# Fitting a minibinder to a YdhG-like domain

The site on this YdhG-like domain-containing protein from *Hydrogenoanaerobacterium saccharovorans* posed a problem of mixed chemistry. Aromatic rings and methionines offered surface to bury, but beside them lay lysine-rich loops and exposed backbone groups that needed water or polar partners.

Target sequence: MITNPKEELRAYSEIDGEKGESMANNKLVDEYINSKESPQRDWLLLFIDYMRTNYPQIEETISYQMPTYILEKGKNRNYIAFGTPNTHFTLHTMDFDYIQKFHEQYPSSGKGKGCVNVDYSDGDMHKELLHSIDEIIKRHFNRQ

Starting 64-residue minibinder: QPDYDLFLDDNYWKFFDKVHDAFEALVKKYGNDPGISNEEFDKIFERIVEDLMEEYKKEKAAQQ

Predicted complex (target, then binder):
């Protein structure tokens, strides 16, 4: 049984992208990061480095004017994106059921159907958002 | 030119809710239609998102 998310995702990436190859880092995402200051940049670096290290097979782009990781296009569209409003970091996805449960567990995480807010001062929530990334990706590629 | 500061306000999620509602409506309309490819679906959706984005930008500009 596969117990390593990176090995599991590698098998799935052969379905969604080029076999055995990492996607190139997107220069526009680097420009987005460099346009921000602390604390926004610190949060972006943590999560973007996590995506690049643990999910190199997932396409990195700019969509909705922010860093976006494409899980699937078309009628089954899903993604993970990171935003930097003035007061909180945001994680965006089309996994609305996951987001609803996140809001129920963390009522201060906002009202958006496909996004959650984490105050920049709340560093303890880094690991909760990293866990959410892993779960959203796992849920997407284990569906049907 | 990308506008990396477009979604700075705490109300940003209202734009994305509209985008997600539009996506769900398209899936309801075309999601099981074998005559519509994923590429055609994406082109329709992208045009809707472009319109919503322009509307959002106009609303922000009007509130200066």
């Amino acid at each position: 049984m596969i117990t390593n998310p990176k090995e599991e995702l590698r098998a799935y990436s052969e379905i969604d992208g080029e076999k055995g190859e990492s996607m190139a880092n997107n220069k526009l995402v680097d420009e987005y990061i460099n346009s921000k200051e602390s604390p926004q940049r610190d949060w972006l670096l943590l999560f973007i480095d996590y995506m690049r290290t643990n999910y190199p097979q997932i396409e990195e782009t700019i969509s909705y004017q922010m860093p976006t990781y494409i899980l699937e296009k078309g009628k089954n569209r899903n993604y993970i994106a990171f935003g930097t409003p003035n007061t909180h970091f945001t994680l965006h996805t089309m996994d609305f059921d996951y987001i609803q449960k996140f809001h129920e567990q963390y009522p201060s995480s906002g009202k958006g159907k496909g996004c959650v807010n984490v105050d920049y001062s709340d560093g303890d929530m880094h690991k909760e958002l990293l866990h959410s990334i892993d779960e959203i990706i796992k849920r997407h590629f284990n569906r049907q | 030119q990308p506008d990396y500061d477009l979604f700075l306000d705490d109300n940003y999620w209202k734009f994305f809710d509209k985008v997600h509602d539009a996506f769900e409506a398209l899936v309801k309309k075309y999601g099981n239609d074998p005559g519509i490819s994923n590429e055609e679906f994406d082109k329709i959706f992208e045009r809707i998102v472009e319109d919503l984005m322009e509307e959002y930008k106009k609303e922000k500009a009007a509130q200066q």

All structures and binding changes were computed, not measured. Each round modified the reference, meaning the best design so far, and was compared with it. Residues belong to the binder unless labelled as the target's.

## The helical face and the N-terminal loop

In round 1, predicted affinity after Trp13Met + Phe41Tyr was greatly reduced. Trp13 had rested against target Lys111 and Gly112, whereas methionine met target Cys115 instead. Tyr41 kept the phenylalanine's contacts with target Gly74 and Lys75. Losing the broad indole ring was therefore the more visible explanation, although the added hydroxyl could also have contributed.

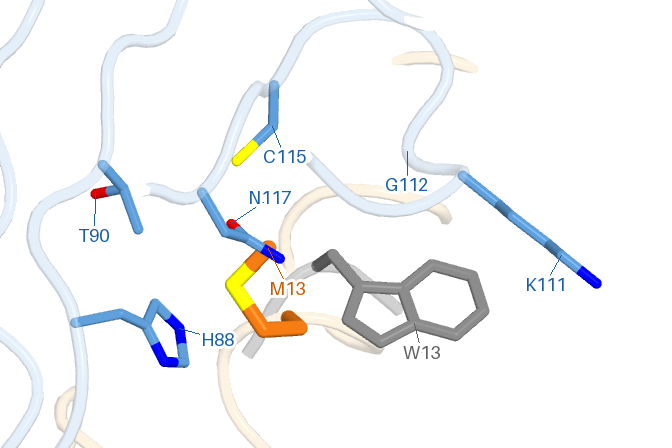
Trp13Met near target Lys111, Gly112 and Cys115, with the old side chain gray, the new one orange and target residues blue. Throughout, dashed lines are the polar contacts of just the one model drawn; the discussion ignores those that don't recur across predictions.

For round 2, calculations indicated that Pro2Leu + Leu8Gln favored complex formation, and this became the reference. Pro2 had lacked a stable partner, while leucine reached target Ile62 and Gln65. Gln8 preserved the main-chain hydrogen bond to target Asn86. The new hydrophobic contact plausibly helped, though neither change was tested alone.

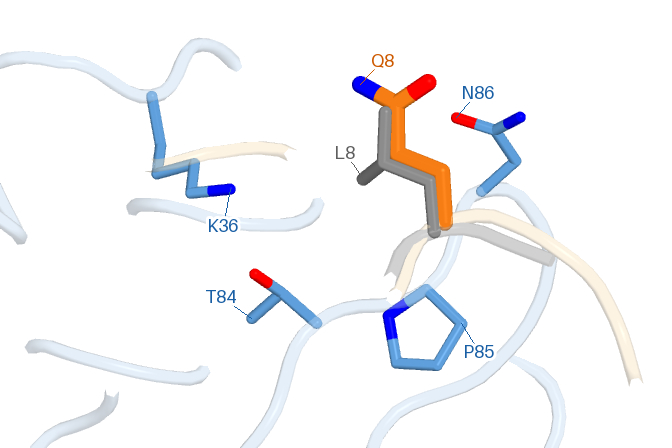
Leu8Gln beside target Thr84, Pro85 and Asn86.

After Phe7Leu + Phe16Asp in round 3, modelled affinity was lower. Phe16 had nestled among target Tyr64, Met66 and His92; aspartate retained only the histidine, to which it hydrogen-bonded. Position 7 shifted from target Met66 to target Gln65. A polar bond apparently could not replace aromatic cover over this largely nonpolar patch.

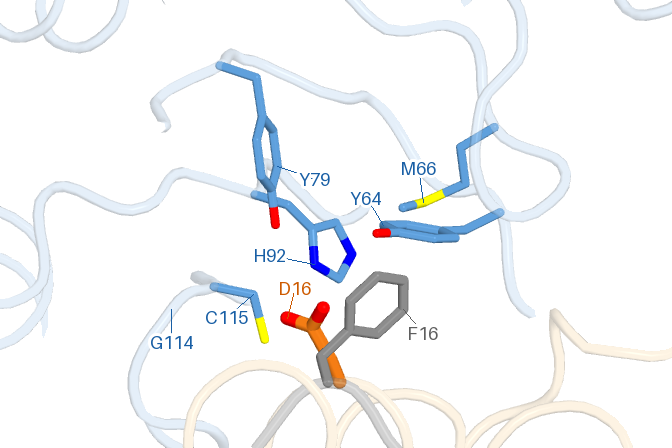
Phe16Asp among target Tyr64, Met66 and His92.

Computed affinity following Trp13Ile + Glu24Tyr turned out lower in round 4. Isoleucine still met target Lys111 but no longer covered target Gly112. Tyr24 found no lasting partner, giving up the glutamate's contact with target Phe96 and its salt bridge to target Lys113. Both changes probably loosened the hold on the same target loop.

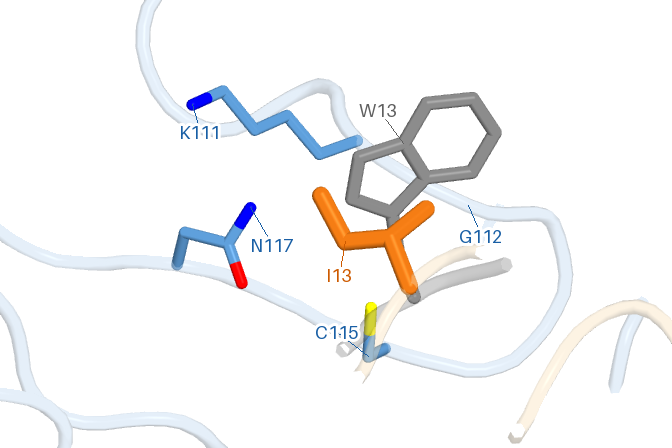
Trp13Ile beside target Lys111 and Gly112.

In round 5, expected affinity after Leu2Pro + Gln8Glu was reduced. Restoring proline removed the contacts with target Ile62 and Gln65. Glu8 formed a salt bridge to target Lys36, but Asp5 lost its own, so the lysine merely exchanged partners. The result was consistent with Leu2 acting as an anchor.

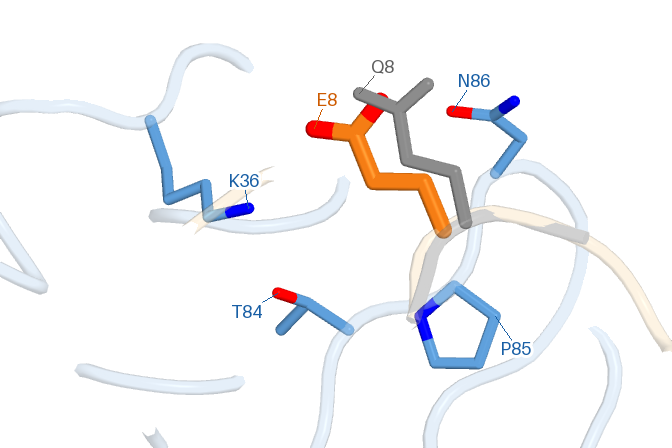
Gln8Glu near target Lys36 and Asn86.

Round 6 calculations indicated that Leu6His + Phe23Tyr disfavored complex formation. Tyr23 stayed against target Arg77 and Met94 and added hydrogen bonds to the target backbone from Gly74 to Arg77. His6 lost the leucine's contact with target Gln65, and neighboring N-terminal contacts also disappeared. The new bonds may not have repaid those losses and the cost of stripping water from a hydroxyl.

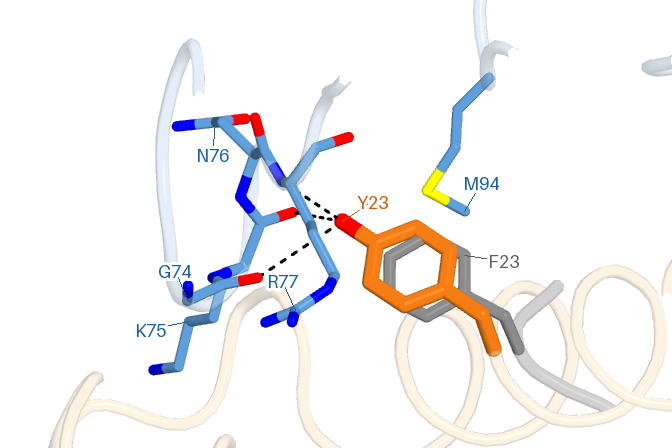
Phe23Tyr beside target Gly74 through Arg77 and Met94.

After Tyr4Pro + Glu24Lys in round 7, predicted affinity was higher, and both changes were carried forward. Proline kept the tyrosine's contacts with target Tyr32 and Ser35 and its backbone hydrogen bond to target Lys36, while Leu2 gained target Glu31 and Tyr32. A stiffer loop may have seated that leucine better. Lys24 remained against target Phe96 but gave up the salt bridge to target Lys113.

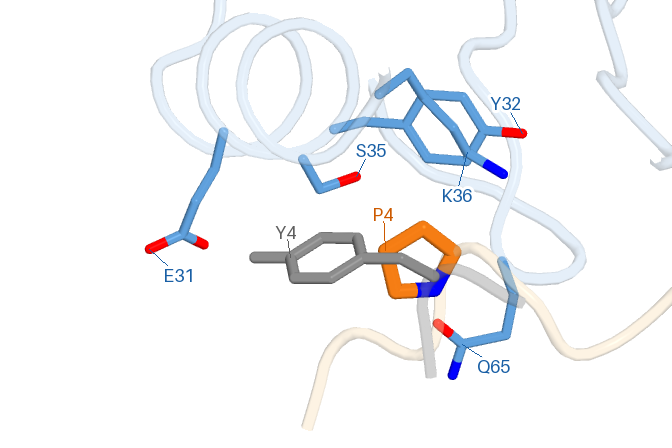
Tyr4Pro near target Tyr32, Ser35 and Lys36.

## The second helix and the flanking loops

Modelled affinity following Leu2Ile + Phe45Trp came out lower in round 8. Isoleucine kept target Ile62 but traded target Glu31 and Tyr32 for target Leu28, and Phe7 lost target Tyr64 and Met66. Trp45 lay against target Arg77, as phenylalanine had. Branching nearer the backbone at position 2 may have displaced the loop, though the bulkier tryptophan could not be excluded.

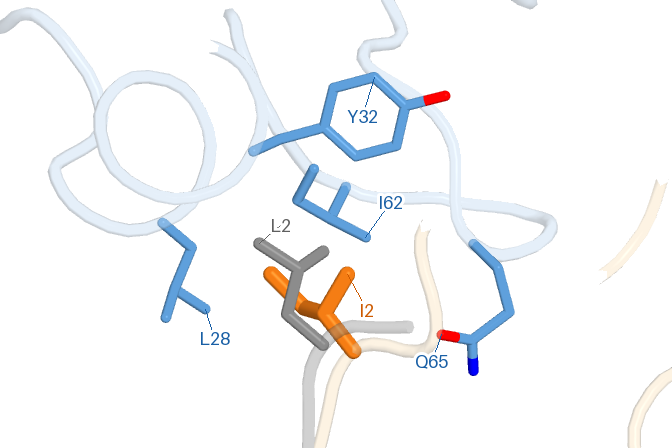
Leu2Ile near target Leu28, Tyr32 and Ile62, with the old binder laid onto the new pose.

In round 9, computed affinity after Leu2Asn + Asn38Asp was reduced. Asparagine held none of the leucine's partners, and Pro4 came away from target Tyr32 and Ser35. Asp38 still met target Gly74. Since asparagine resembles leucine in shape but is polar, this suggested that position 2 needed hydrophobic character.

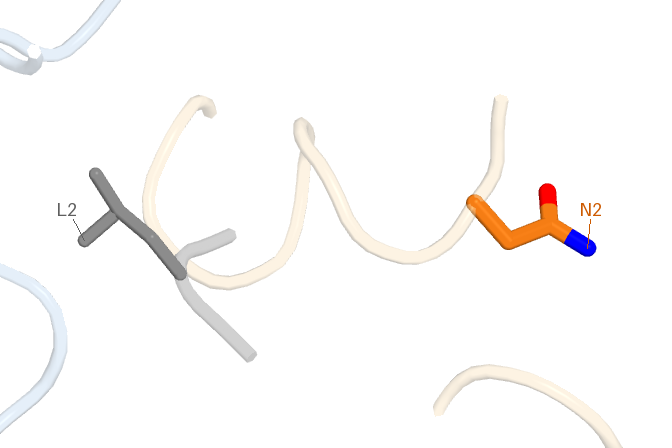
Leu2Asn, with the old binder laid onto the new pose and no target residue close enough to draw.

For round 10, calculations indicated that Phe23Leu + Asn38Phe strongly disfavored complex formation. Leu23 retained target Arg77 and Met94 but lost target Lys75, while Phe38 kept target Gly74 and added target Lys73. These modest shifts did not explain so large a decline.

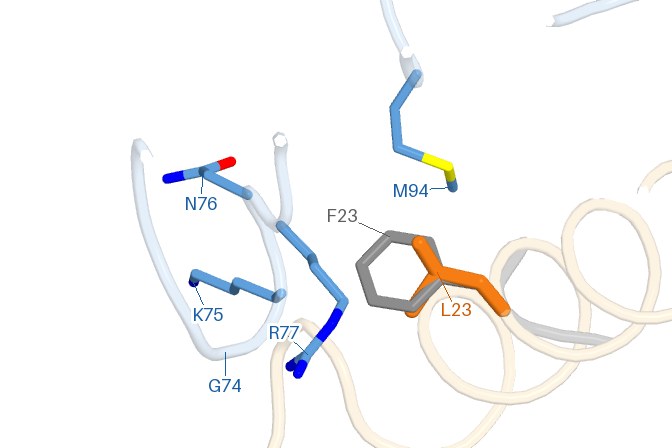
Phe23Leu beside target Lys75, Arg77 and Met94.

After Gln8Leu + Phe41Glu in round 11, expected affinity was much lower. Leu8 lost the glutamine's hydrogen bonds to target Asn86 and only grazed that loop. Phe41 had covered target Gly74 and Lys75, whereas glutamate scarcely reached the lysine. Opposite charge seemed a poor substitute for a ring lying along the loop, although either change could have dominated.

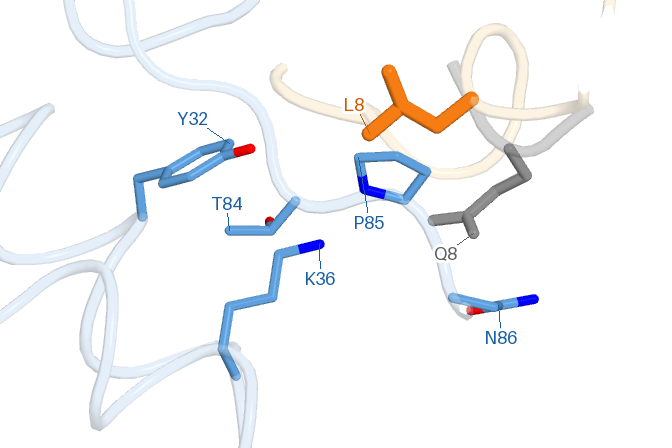
Gln8Leu near target Thr84, Pro85 and Asn86.

## The first helix and the interface rim

Predicted affinity following Tyr12Ser + His20Asp turned out higher in round 12, giving a new reference. Serine surrendered the tyrosine's contacts with target His88, Thr90, His92 and Asn117, but Gln8 and Asp10 made new backbone-directed or main-chain hydrogen bonds with target Asn86. Removing the ring perhaps let the loop settle. Asp20 lost the histidine's contacts with target Tyr79 and Met94, kept target Phe96 and met target Lys113, whose charge may have suited it.

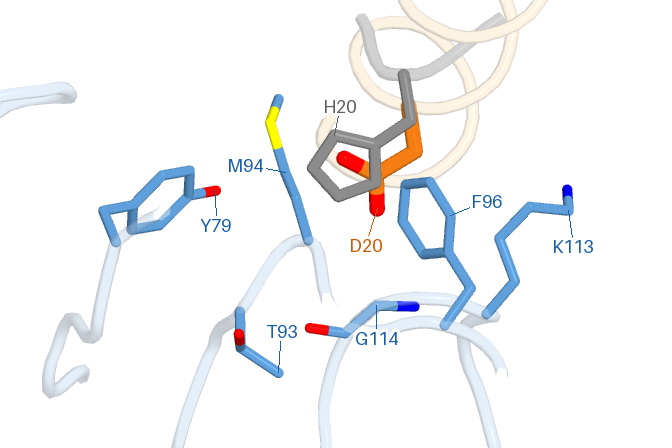
His20Asp among target Tyr79, Met94, Phe96 and Lys113.

In round 13, modelled affinity after Gln8Glu + Phe45Leu was essentially unchanged, so the reference stood. Position 8 now bonded to target Asn86 through its main chain, which glutamate did equally well. Leu45 kept target Arg77 while losing target Met94, suggesting that a ring was dispensable there.

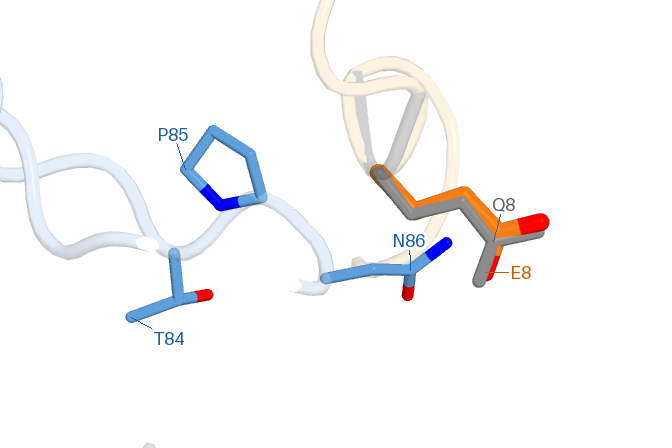
Gln8Glu beside target Thr84, Pro85 and Asn86.

Round 14 calculations indicated that Gln1Asn + Asp5Gly was roughly neutral toward complex formation, and it was not adopted. The backbone hydrogen bond from position 1 to target Gln65 survived the shorter side chain. Glycine removed the salt bridge to target Lys36, which apparently contributed little, as is common for ion pairs exposed to water.

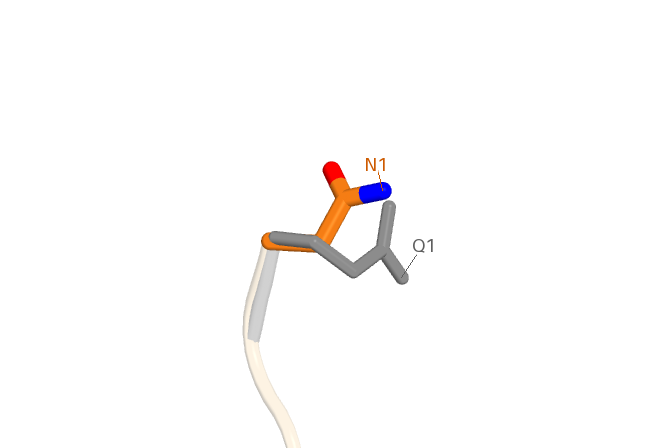
Gln1Asn, with no target residue near enough to draw.

After Ile36Val + Ile44Lys in round 15, computed affinity was about the same, and the reference was retained. Valine preserved both the contact and the backbone hydrogen bond with target Lys75. Position 44 had no persistent target partner before or after, which probably explained its tolerance of charge.

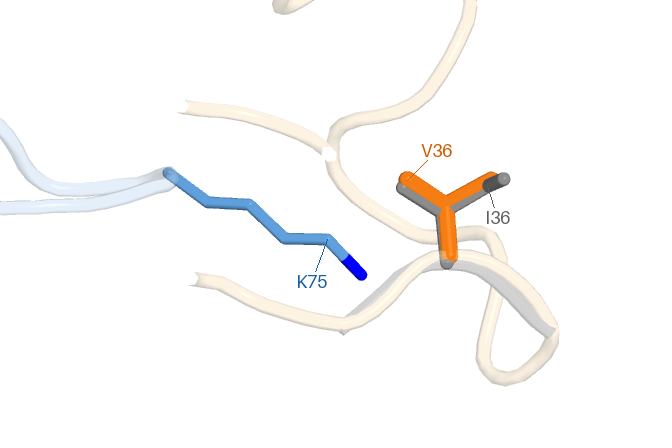
Ile36Val beside target Lys75.

Expected affinity following Gln8Trp + Gly31Gln came out far lower in round 16. Tryptophan abandoned target Asn86 for target Tyr64, Gln65 and Met66, while Gln1 lost its bond to target Gln65 and Leu2 lost target Glu31 and Tyr32. The large ring seemingly rearranged the loop. Gly31 had only brushed target Lys75 and Gln31 found no partner, but replacing a loop glycine could also have strained the binder.

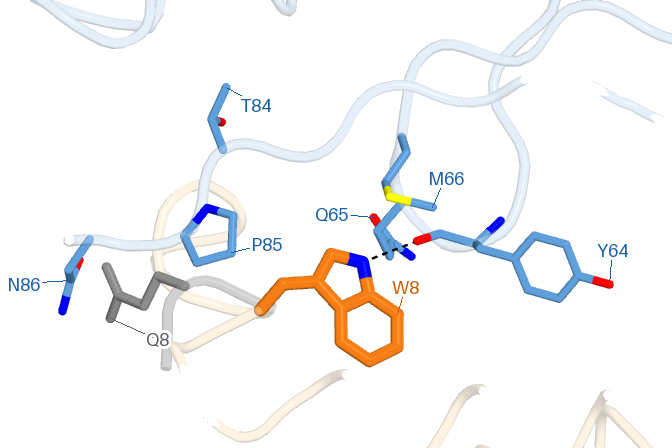
Gln8Trp with target Tyr64, Gln65, Met66 and Asn86.

In round 17, predicted affinity after Val19Ala + Lys24Glu was little changed, and neither change was kept. Alanine largely withdrew from target Tyr64, which Phe15 now contacted. Glu24 stayed against target Phe96 and regained its salt bridge to target Lys113 as Asp17 lost its own. These exchanges may have cancelled out.

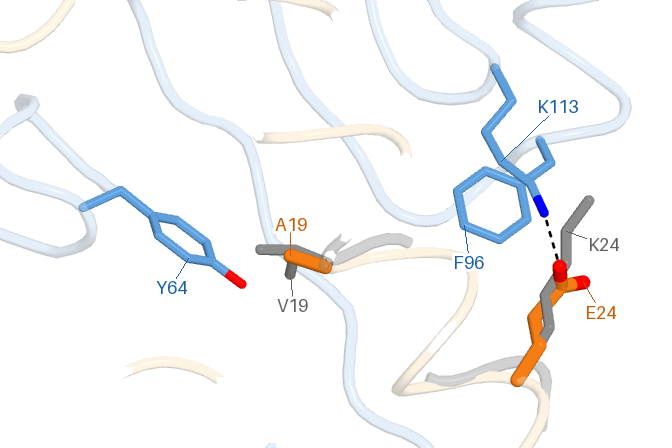
Val19Ala + Lys24Glu with target Tyr64, Phe96 and Lys113.

## The whole interface

The best design came from round 12 and was predicted to bind far better than the start. It carried Pro2Leu + Tyr4Pro + Leu8Gln + Tyr12Ser + His20Asp + Glu24Lys.

Final sequence: QLDPDLFQDDNSWKFFDKVDDAFKALVKKYGNDPGISNEEFDKIFERIVEDLMEEYKKEKAAQQ

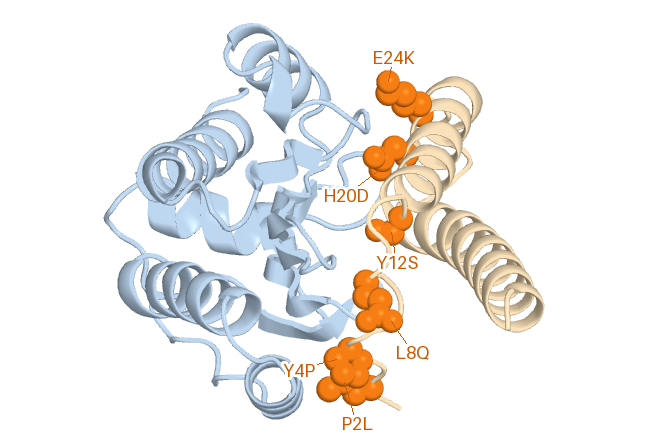
The final complex, with the target pale blue, the binder pale orange and side chains that differ from the start as orange spheres.

Because changes came in pairs, preferences at single positions remained inferences. In the N-terminal loop, the predictions favored Leu2 against target Tyr32 and Ile62, a rigid Pro4, and a polar residue at position 8 whose backbone could reach target Asn86.

Along the helices, they favored keeping the aromatic side chains: Trp13 on target Lys111 and Gly112, Phe16 among target Tyr64, Met66 and His92, Phe23 on target Arg77 and Met94, and Phe41 on target Gly74 and Lys75. They also preferred a small Ser12 together with an acidic Asp20, which joined Asp17 and Asp21 around target Lys113. Positions 1, 5, 19, 36 and 44 tolerated the changes tried, as did position 45 with leucine and position 24 with either charge.

The predictions argued against shrinking those aromatic anchors or making them more polar, replacing Leu2, and placing tryptophan at position 8. Added hydrogen bonds and salt bridges were no dependable gain, especially where they displaced an existing pair or came at the expense of the N-terminal loop's fit.